Substitutions in a minibinder against sea cucumber phospholipase A2

The starting design is a helical minibinder of 90 residues, and its target is phospholipase A2 from Holothuria leucospilota.

Target sequence: MRSALVFSLLFSLAFASSLRAKRSTLQFREMIHCLTDRRAYLDYDSYGCWCGLRGKGNPVDATDRCCKTHDGCYDDLKKSGVCRGWDFFLKGYSYSKRNCDTSTASVTCGGGNDCEVGLCRCDRAAAICFRRSAFNPMYRKWNLRKC

Starting design: MTEDERVDLIEQLVSLKEAFTAYLELLKLKPGGKPFDFDPNDPAAIDDLKNSRKLLEQYRKHRDQFSEEEKELAREVKERFEELKKKLAQ

Predicted starting complex, target first:
């Protein structure tokens, strides 16, 4: 599997080096994976009423409340003028991960401008919130009509 | 490819779909109104276009390992990538 090996090495190395700046959306997914045994796409995209591109009604559980709080955190950055609209799509931040996929896993936000620090803090708080909250598979891909 | 690599690829495609959607919306805001101009020579945008091509090639080589929902995501990324390229060539 020489082609697969080359792509695997290029995927690992080139992704880290070919993205001029990792976008915060990828960094948040990495935090979630590090602090939980779950994946942003598989587990949290469209979970409950507030996770992913949604936000209506009462949160269905503690995990969904993490998402509502995270949405509010981003909204505060926008309303205060700390971040501009495009920053949420295109900006990345500095952070570090330790002991991922273990009970001692941790994430630490680094320095940067106020938007970068703010985005990182929002994302870190949500990932910690997910780790502390029960995950209920019945709320994956939840029907928005029930919100 | 491994399950971790497969899921990482999909999460990167989701991120690219979001970025390309944003780039296309920003191009609509260009004339006359001016909160933001998308610069096609911005190194980050060039890197996104290059990375999209690499990821879609990797996806195609392993296509049978993906669900129908995940194949649709890859199609959506490719469509936005091609639309963006077309608009930037104008």
């Amino acid at each position: 599997m020489r082609s697969a090996l080359v792509f695997s090495l290029l995927f690992s190395l080139a992704f880290a080096s070919s993205l001029r700046a990792k976008r915060s959306t990828l960094q948040f997914r990495e935090m979630i994976h590090c602090l939980t045994d779950r994946r942003a796409y598989l587990d949290y995209d469209s979970y409950g009423c507030w996770c992913g591109l949604r936000g209506k009604g009462n949160p269905v559980d503690a995990t969904d409340r993490c998402c509502k709080t995270h949405d509010g955190c981003y909204d505060d950055l926008k309303k205060s003028g700390v971040c501009r609209g495009w920053d949420f799509f295109l900006k990345g931040y500095s952070y570090s991960k330790r002991n991922c996929d273990t009970s001692t896993a941790s994430v630490t936000c680094g320095g940067g401008n106020d938007c970068e620090v703010g985005l990182c803090r929002c994302d870190r708080a949500a990932a910690i919130c997910f780790r502390r909250s029960a995950f209920n598979p019945m709320y994956r891909k939840w029907n928005l009509r029930k919100c | 490819m491994t399950e971790d690599e497969r899921v990482d690829l999909i999460e990167q495609l989701v991120s690219l779909k979001e970025a390309f959607t944003a780039y296309l919306e920003l191009l609509k805001l260009k004339p006359g109104g001016k909160p933001f101009d998308f610069d096609p020579n911005d190194p980050a945008a060039i890197d996104d276009l290059k990375n999209s091509r690499k990821l879609l090639e990797q996806y195609r080589k392993h296509r049978d390992q993906f669900s129908e929902e995940e194949k649709e995501l890859a199609r959506e990324v490719k469509e936005r990538f091609e639309e963006l390229k077309k608009k930037l060539a104008q």

All structures and outcomes described here come from computation, and none has been measured in an experiment.

The binder meets the target mainly through its first helix. At one end, its Asp4, Asp8 and Glu11 form salt bridges with target Arg39, while Val7, Ile10, Glu11 and Val14 lie against a patch made of target Arg29, Arg39, Tyr41 and Leu42. Farther along, binder Ser15 hydrogen-bonds to target Arg23 and Thr25, and binder Glu18 pairs with target Arg29. The binder's Ala19 and Tyr23 rest on target Arg23 and Leu90, respectively. Its second helix adds a salt bridge from Asp48 to target Arg23, and its third sets Glu70 against target Tyr41.

Each design below is made from the best one so far, called the working design, and is compared with it. Substitutions are always in the binder.

Design 1. Asp8Tyr replaces a first-helix aspartate that forms a salt bridge with target Arg39. The prediction marks this substitution as strongly affinity-reducing. The variant has no reliable pose, so its contacts cannot be read. Tyrosine is bulky and uncharged, and the loss of an ion pair with the arginine is a plausible cause.

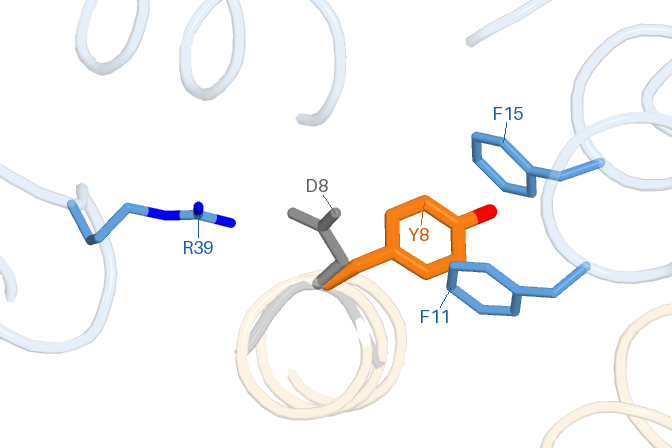
Asp8Tyr, laid onto the earlier design's pose near target Phe11, Phe15 and Arg39, with the old side chain in gray, the new one in orange and target residues in blue. In every panel, a dashed line is a polar contact in that particular model; a bond that most other predictions lack is treated as absent in the text.

Design 2. Glu18Gln swaps an acid for an amide of similar size in the first helix, where the glutamate pairs with target Arg29. The modelled complex is likely tighter than with the working design. Gln18 gives up the salt bridge and lies against target Phe89. A neutral side chain may be easier to place beside an aromatic ring, and Arg29 finds another partner in binder Glu11. This variant becomes the working design.

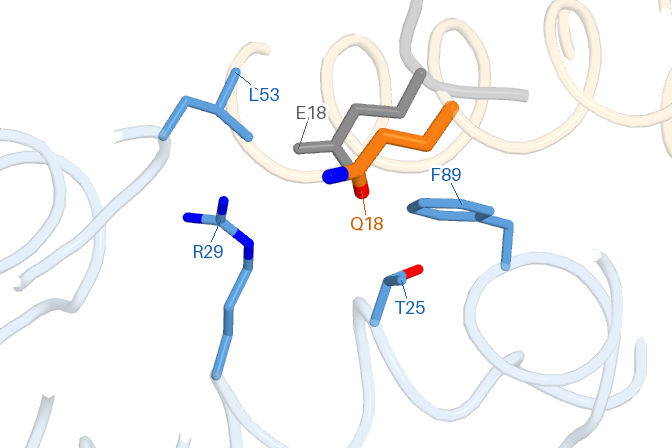
Glu18Gln with target Thr25, Arg29, Leu53 and Phe89.

Design 3. Glu11Asp shortens a first-helix residue that bridges to target Arg29 and Arg39, presses against Arg29 and Tyr41, and hydrogen-bonds to the backbone of Tyr41. Compared with the working design, this binder shows a large predicted loss of affinity. No dependable pose emerges. Since the charge is unchanged, reach is the likely problem: an aspartate, one methylene shorter, probably cannot serve all these partners at once.

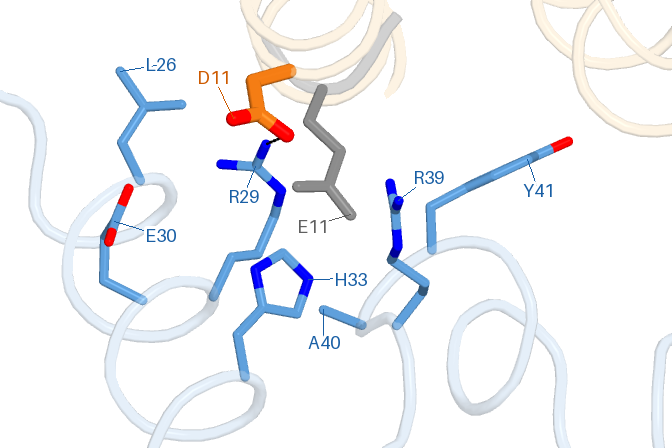
Glu11Asp among target Leu26, Arg29, Glu30, His33, Arg39, Ala40 and Tyr41.

Design 4. Ile10Val trims one carbon from a first-helix side chain resting on target Tyr41. The computed call is that binding is about flat. Val10 still touches the tyrosine, which suggests that either branched hydrophobic residue can make this contact. With no clear gain, the working design keeps Ile10.

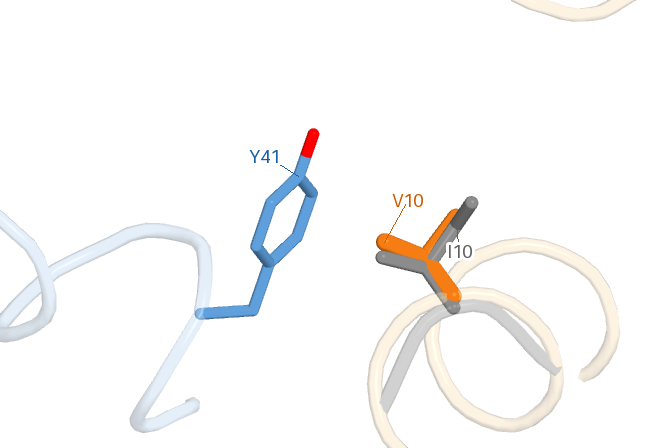
Ile10Val beside target Tyr41.

Design 5. Asn51Glu adds a negative charge in the second helix, at a position with no consistent contact to the target. Checked in silico, it looks like a major downgrade. Glu51 makes no lasting contact either, yet the binder shifts on the target. The contacts do not explain this result.

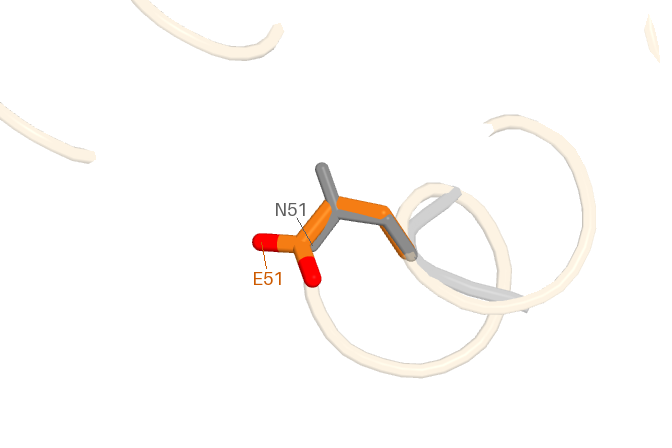
Asn51Glu, with the old binder laid onto the new pose and no target residue close enough to be drawn.

Design 6. Leu26Glu puts an acid in place of a first-helix leucine that lies against target Trp86. The substitution is predicted to reduce affinity sharply. Glu26 only grazes the tryptophan, which is now met by binder Ala22, Phe36 and Asp37. Elsewhere, binder Val7 loses target Tyr41 and binder Ala19 loses target Arg23. A carboxylate is probably a poor substitute for leucine against the broad, largely nonpolar indole ring, and the new contacts do not appear to compensate.

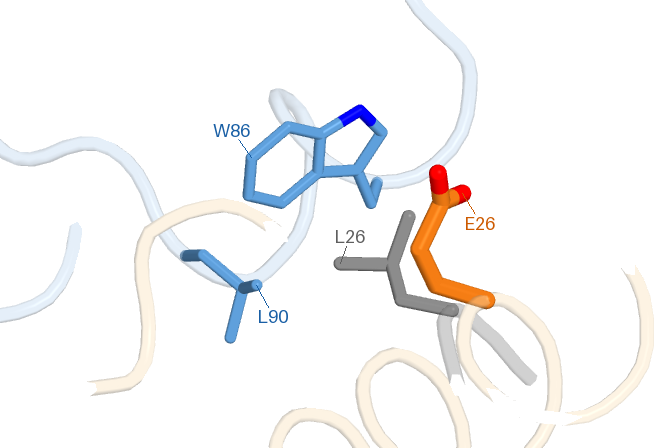
Leu26Glu near target Trp86 and Leu90.

Design 7. Glu70Val changes a third-helix glutamate that both hydrogen-bonds to target Tyr41 and leans against it. The complex is expected to be much looser than with the working design. The binder has no trustworthy placement. Valine is shorter than glutamate and its side chain cannot hydrogen-bond, so lost reach and lost polarity are both possible causes.

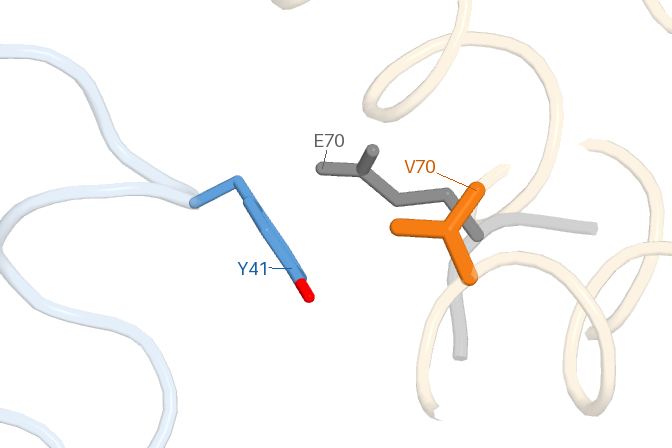
Glu70Val beside target Tyr41.

Design 8. Glu70Leu puts a longer hydrophobic residue at the same position, again replacing the glutamate that touches and hydrogen-bonds to target Tyr41. Relative to the working design, the computed loss of affinity is large. Here too the pose is unresolved. Leucine is closer to glutamate in size and is favorable in helices, so the two results together point to the missing carboxylate, with its hydrogen bond and charge, as the likely cause.

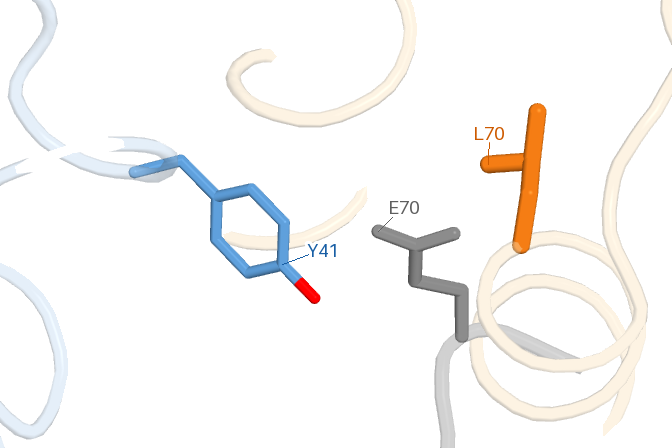
Glu70Leu beside target Tyr41.

Design 9. Asp4Trp places a large aromatic residue near the start of the first helix, where the aspartate pairs with target Arg39. The predicted call is that binding is far down. No convincing pose is found. Tryptophan can stack with arginine in some settings, but this result and Asp8Tyr suggest that Arg39 is better served by acids. Added bulk may also contribute in both cases.

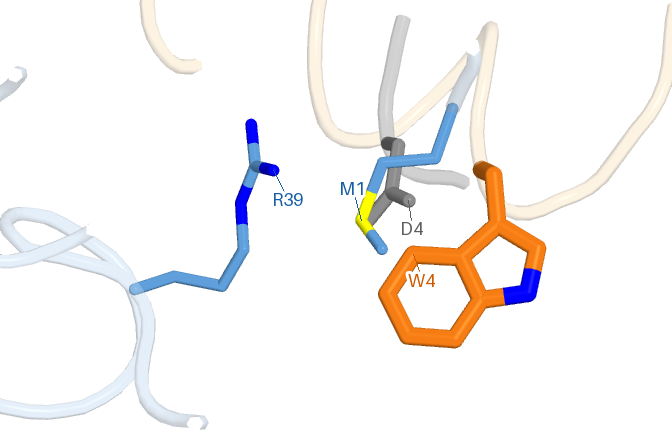
Asp4Trp with target Met1 and Arg39.

Design 10. Val14Gly removes a first-helix side chain that, in the working design, only brushes target Arg29. In silico, this looks like a downgrade. The pose moves, and Gly14 makes just a faint contact with target Tyr41. Binder Asp4 and Asp8 lose their bridges to target Arg39, with Asp8 turning to Arg29, and binder Val7 leaves Tyr41. Binder Ile10 and Glu11 gain packing against target Leu42 and Arg39, respectively. Glycine leaves empty space and makes helices more flexible, either of which could let the binder slip.

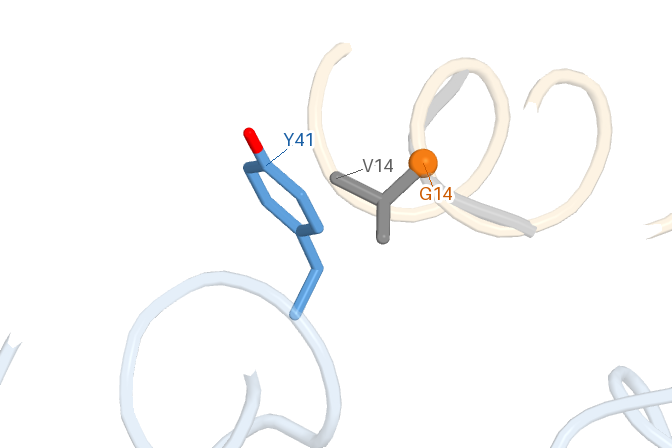
Val14Gly near target Tyr41, with the old binder laid onto the new pose.

Design 11. Gln18Leu makes a nonpolar residue of the first-helix glutamine that sits against target Phe89. The modelling labels the substitution affinity-reducing. Leu18 still meets Phe89, but the pose shifts, and the hydrogen bond to target Arg23 passes from binder Ser15 to binder Tyr23. Glutamine outperforms both glutamate and leucine here, which suggests that the site suits a polar but uncharged side chain.

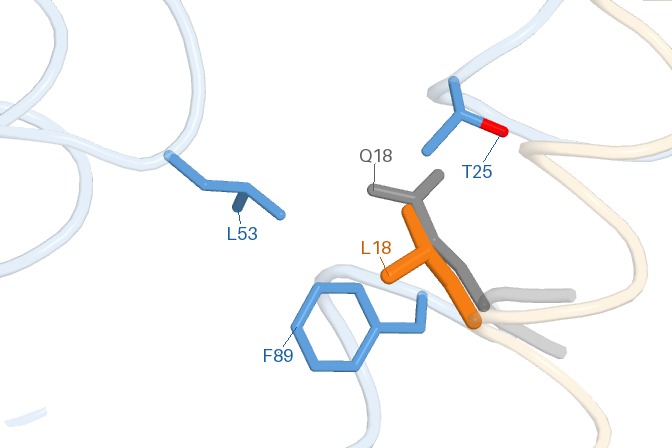
Gln18Leu with target Thr25, Leu53 and Phe89.

Design 12. Arg6Gln removes a positive charge from the first helix, where the arginine has only a glancing contact with target Leu42. The predicted complex is far looser than with the working design. The variant does not settle into a credible pose. So small a contact does not account for the loss, although the arginine might help stabilize the binder's own acid-rich helix.

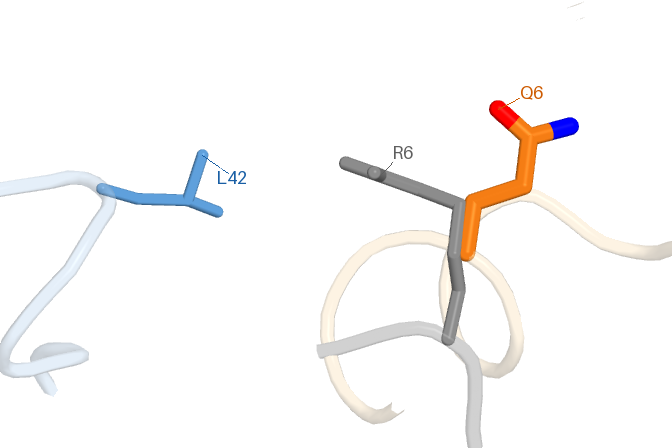
Arg6Gln beside target Leu42.

Design 13. Ser15Asp introduces an acid in the first helix, where the serine hydrogen-bonds to target Arg23 and Thr25. Against the working design, this binder shows a predicted gain in affinity. Asp15 forms a salt bridge with Arg23, keeps the hydrogen bond to Thr25 and touches target Leu26. Binder Glu25 also gains contact with target Trp86, and binder Asp48 pairs with target Arg20. The likely benefit is a charged partner for Arg23 that remains short enough to suit Thr25. The working design now carries Glu18Gln + Ser15Asp.

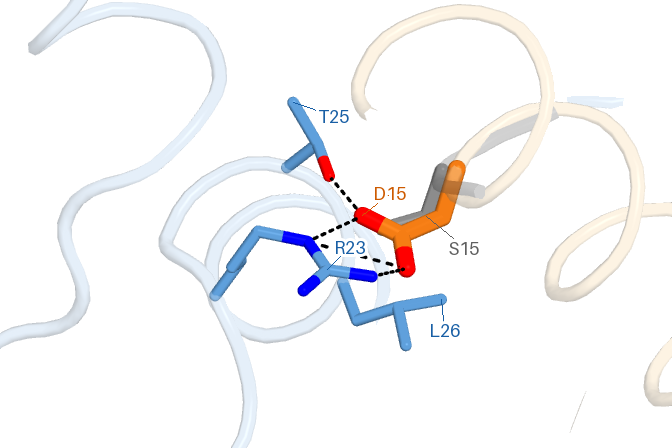
Ser15Asp with target Arg23, Thr25 and Leu26.

Design 14. Ala19Ser adds a hydroxyl to a small first-helix residue nestled against target Arg23. The computed call is that binding is steeply down. Ser19 keeps that contact and adds a hydrogen bond to the arginine, but two salt bridges disappear: binder Glu11 with target Arg29, and binder Asp48 with target Arg20. The hydroxyl may disturb the arrangement around Arg23, and serine is also less favorable in a helix than alanine. A new hydrogen bond has to be weighed against changes across the whole interface.

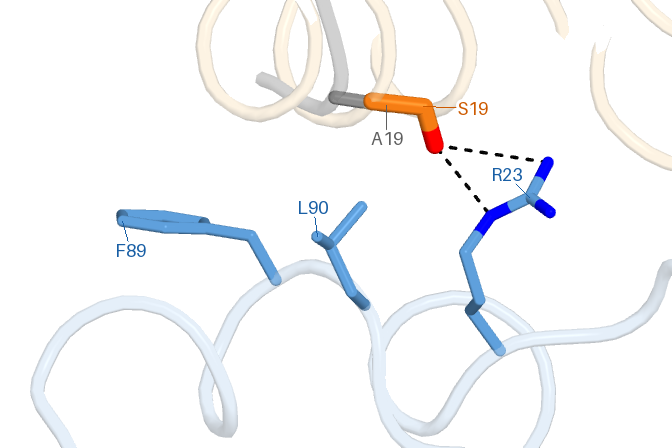
Ala19Ser near target Arg23, Phe89 and Leu90.

Design 15. Ala22Asp charges a first-helix position whose methyl group lies against target Trp86 and Leu90. The in silico check indicates a severe downgrade. Asp22 touches target Phe89 instead. The bridge from binder Glu11 to target Arg29 is lost, as are the contacts of binder Glu25 with target Trp86 and binder Asp47 with target Arg20. As with Leu26Glu, the likely cost is bringing a carboxylate, which prefers water, onto this hydrophobic patch.

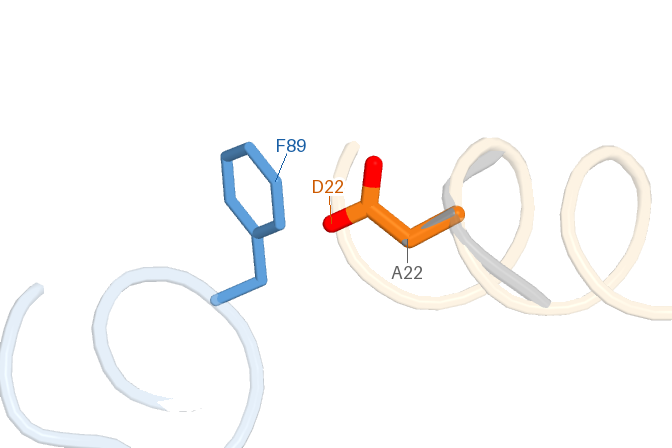
Ala22Asp beside target Phe89, with the old binder laid onto the new pose.

Design 16. Val14Ile adds one carbon to the first-helix valine that makes only light contact with target Arg29. The prediction classes this substitution as affinity-enhancing. Ile14 rests against both target Arg29 and Tyr41, while binder Ala44 takes over from Asp47 in touching target Arg20. Predicted binding rises from glycine to valine to isoleucine, which suggests a space that rewards hydrophobic filling. The substitution joins the working design.

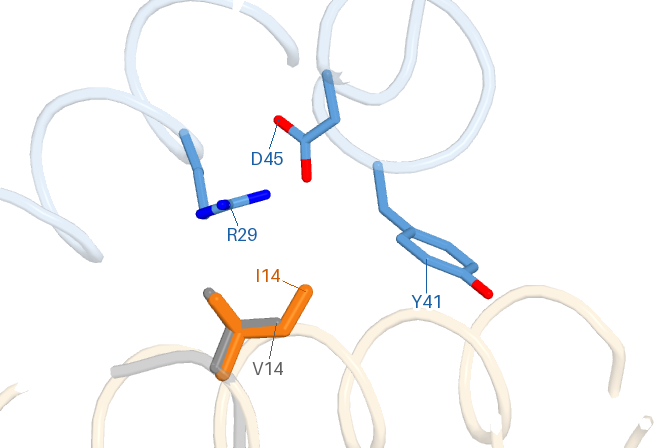
Val14Ile with target Arg29, Tyr41 and Asp45.

The best design overall carries Val14Ile + Ser15Asp + Glu18Gln. It has a confidently modelled interface and is predicted to bind far better than the starting design.

Final design: MTEDERVDLIEQLIDLKQAFTAYLELLKLKPGGKPFDFDPNDPAAIDDLKNSRKLLEQYRKHRDQFSEEEKELAREVKERFEELKKKLAQ

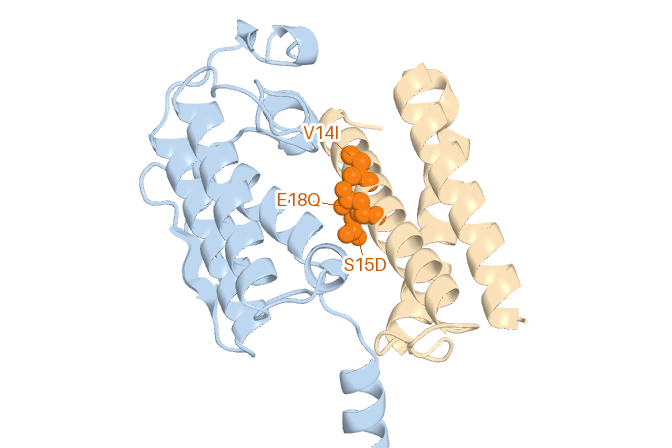
The whole final complex, with the target in pale blue, the binder in pale orange and the side chains that differ from the start as orange spheres.

The predictions favor a binder that meets this target's arginines with well-placed acids. Binder Asp4 and Asp8 pair with target Arg39, and Glu11 appears to need its full length to span Arg29 and Arg39. Binder Asp15 pairs with target Arg23, and Asp48, which was not varied, bridges Arg20 and Arg23. Around target Tyr41, the predictions favor isoleucine at binder position 14, either isoleucine or valine at 10, and a hydrogen-bonding glutamate at 70. Beside target Phe89, neutral, polar Gln18 is preferred. Alanine suits position 19 against target Arg23, while nonpolar Ala22 and Leu26 suit the patch formed by target Trp86 and Leu90.

The predictions disfavor aromatic residues at binder positions 4 and 8, a shorter acid at 11, glycine at 14, glutamate or leucine at 18, serine at 19, acids at 22 and 26, and hydrophobic replacements at 70. They also favor keeping binder Arg6 and Asn51, even though direct contacts do not explain why.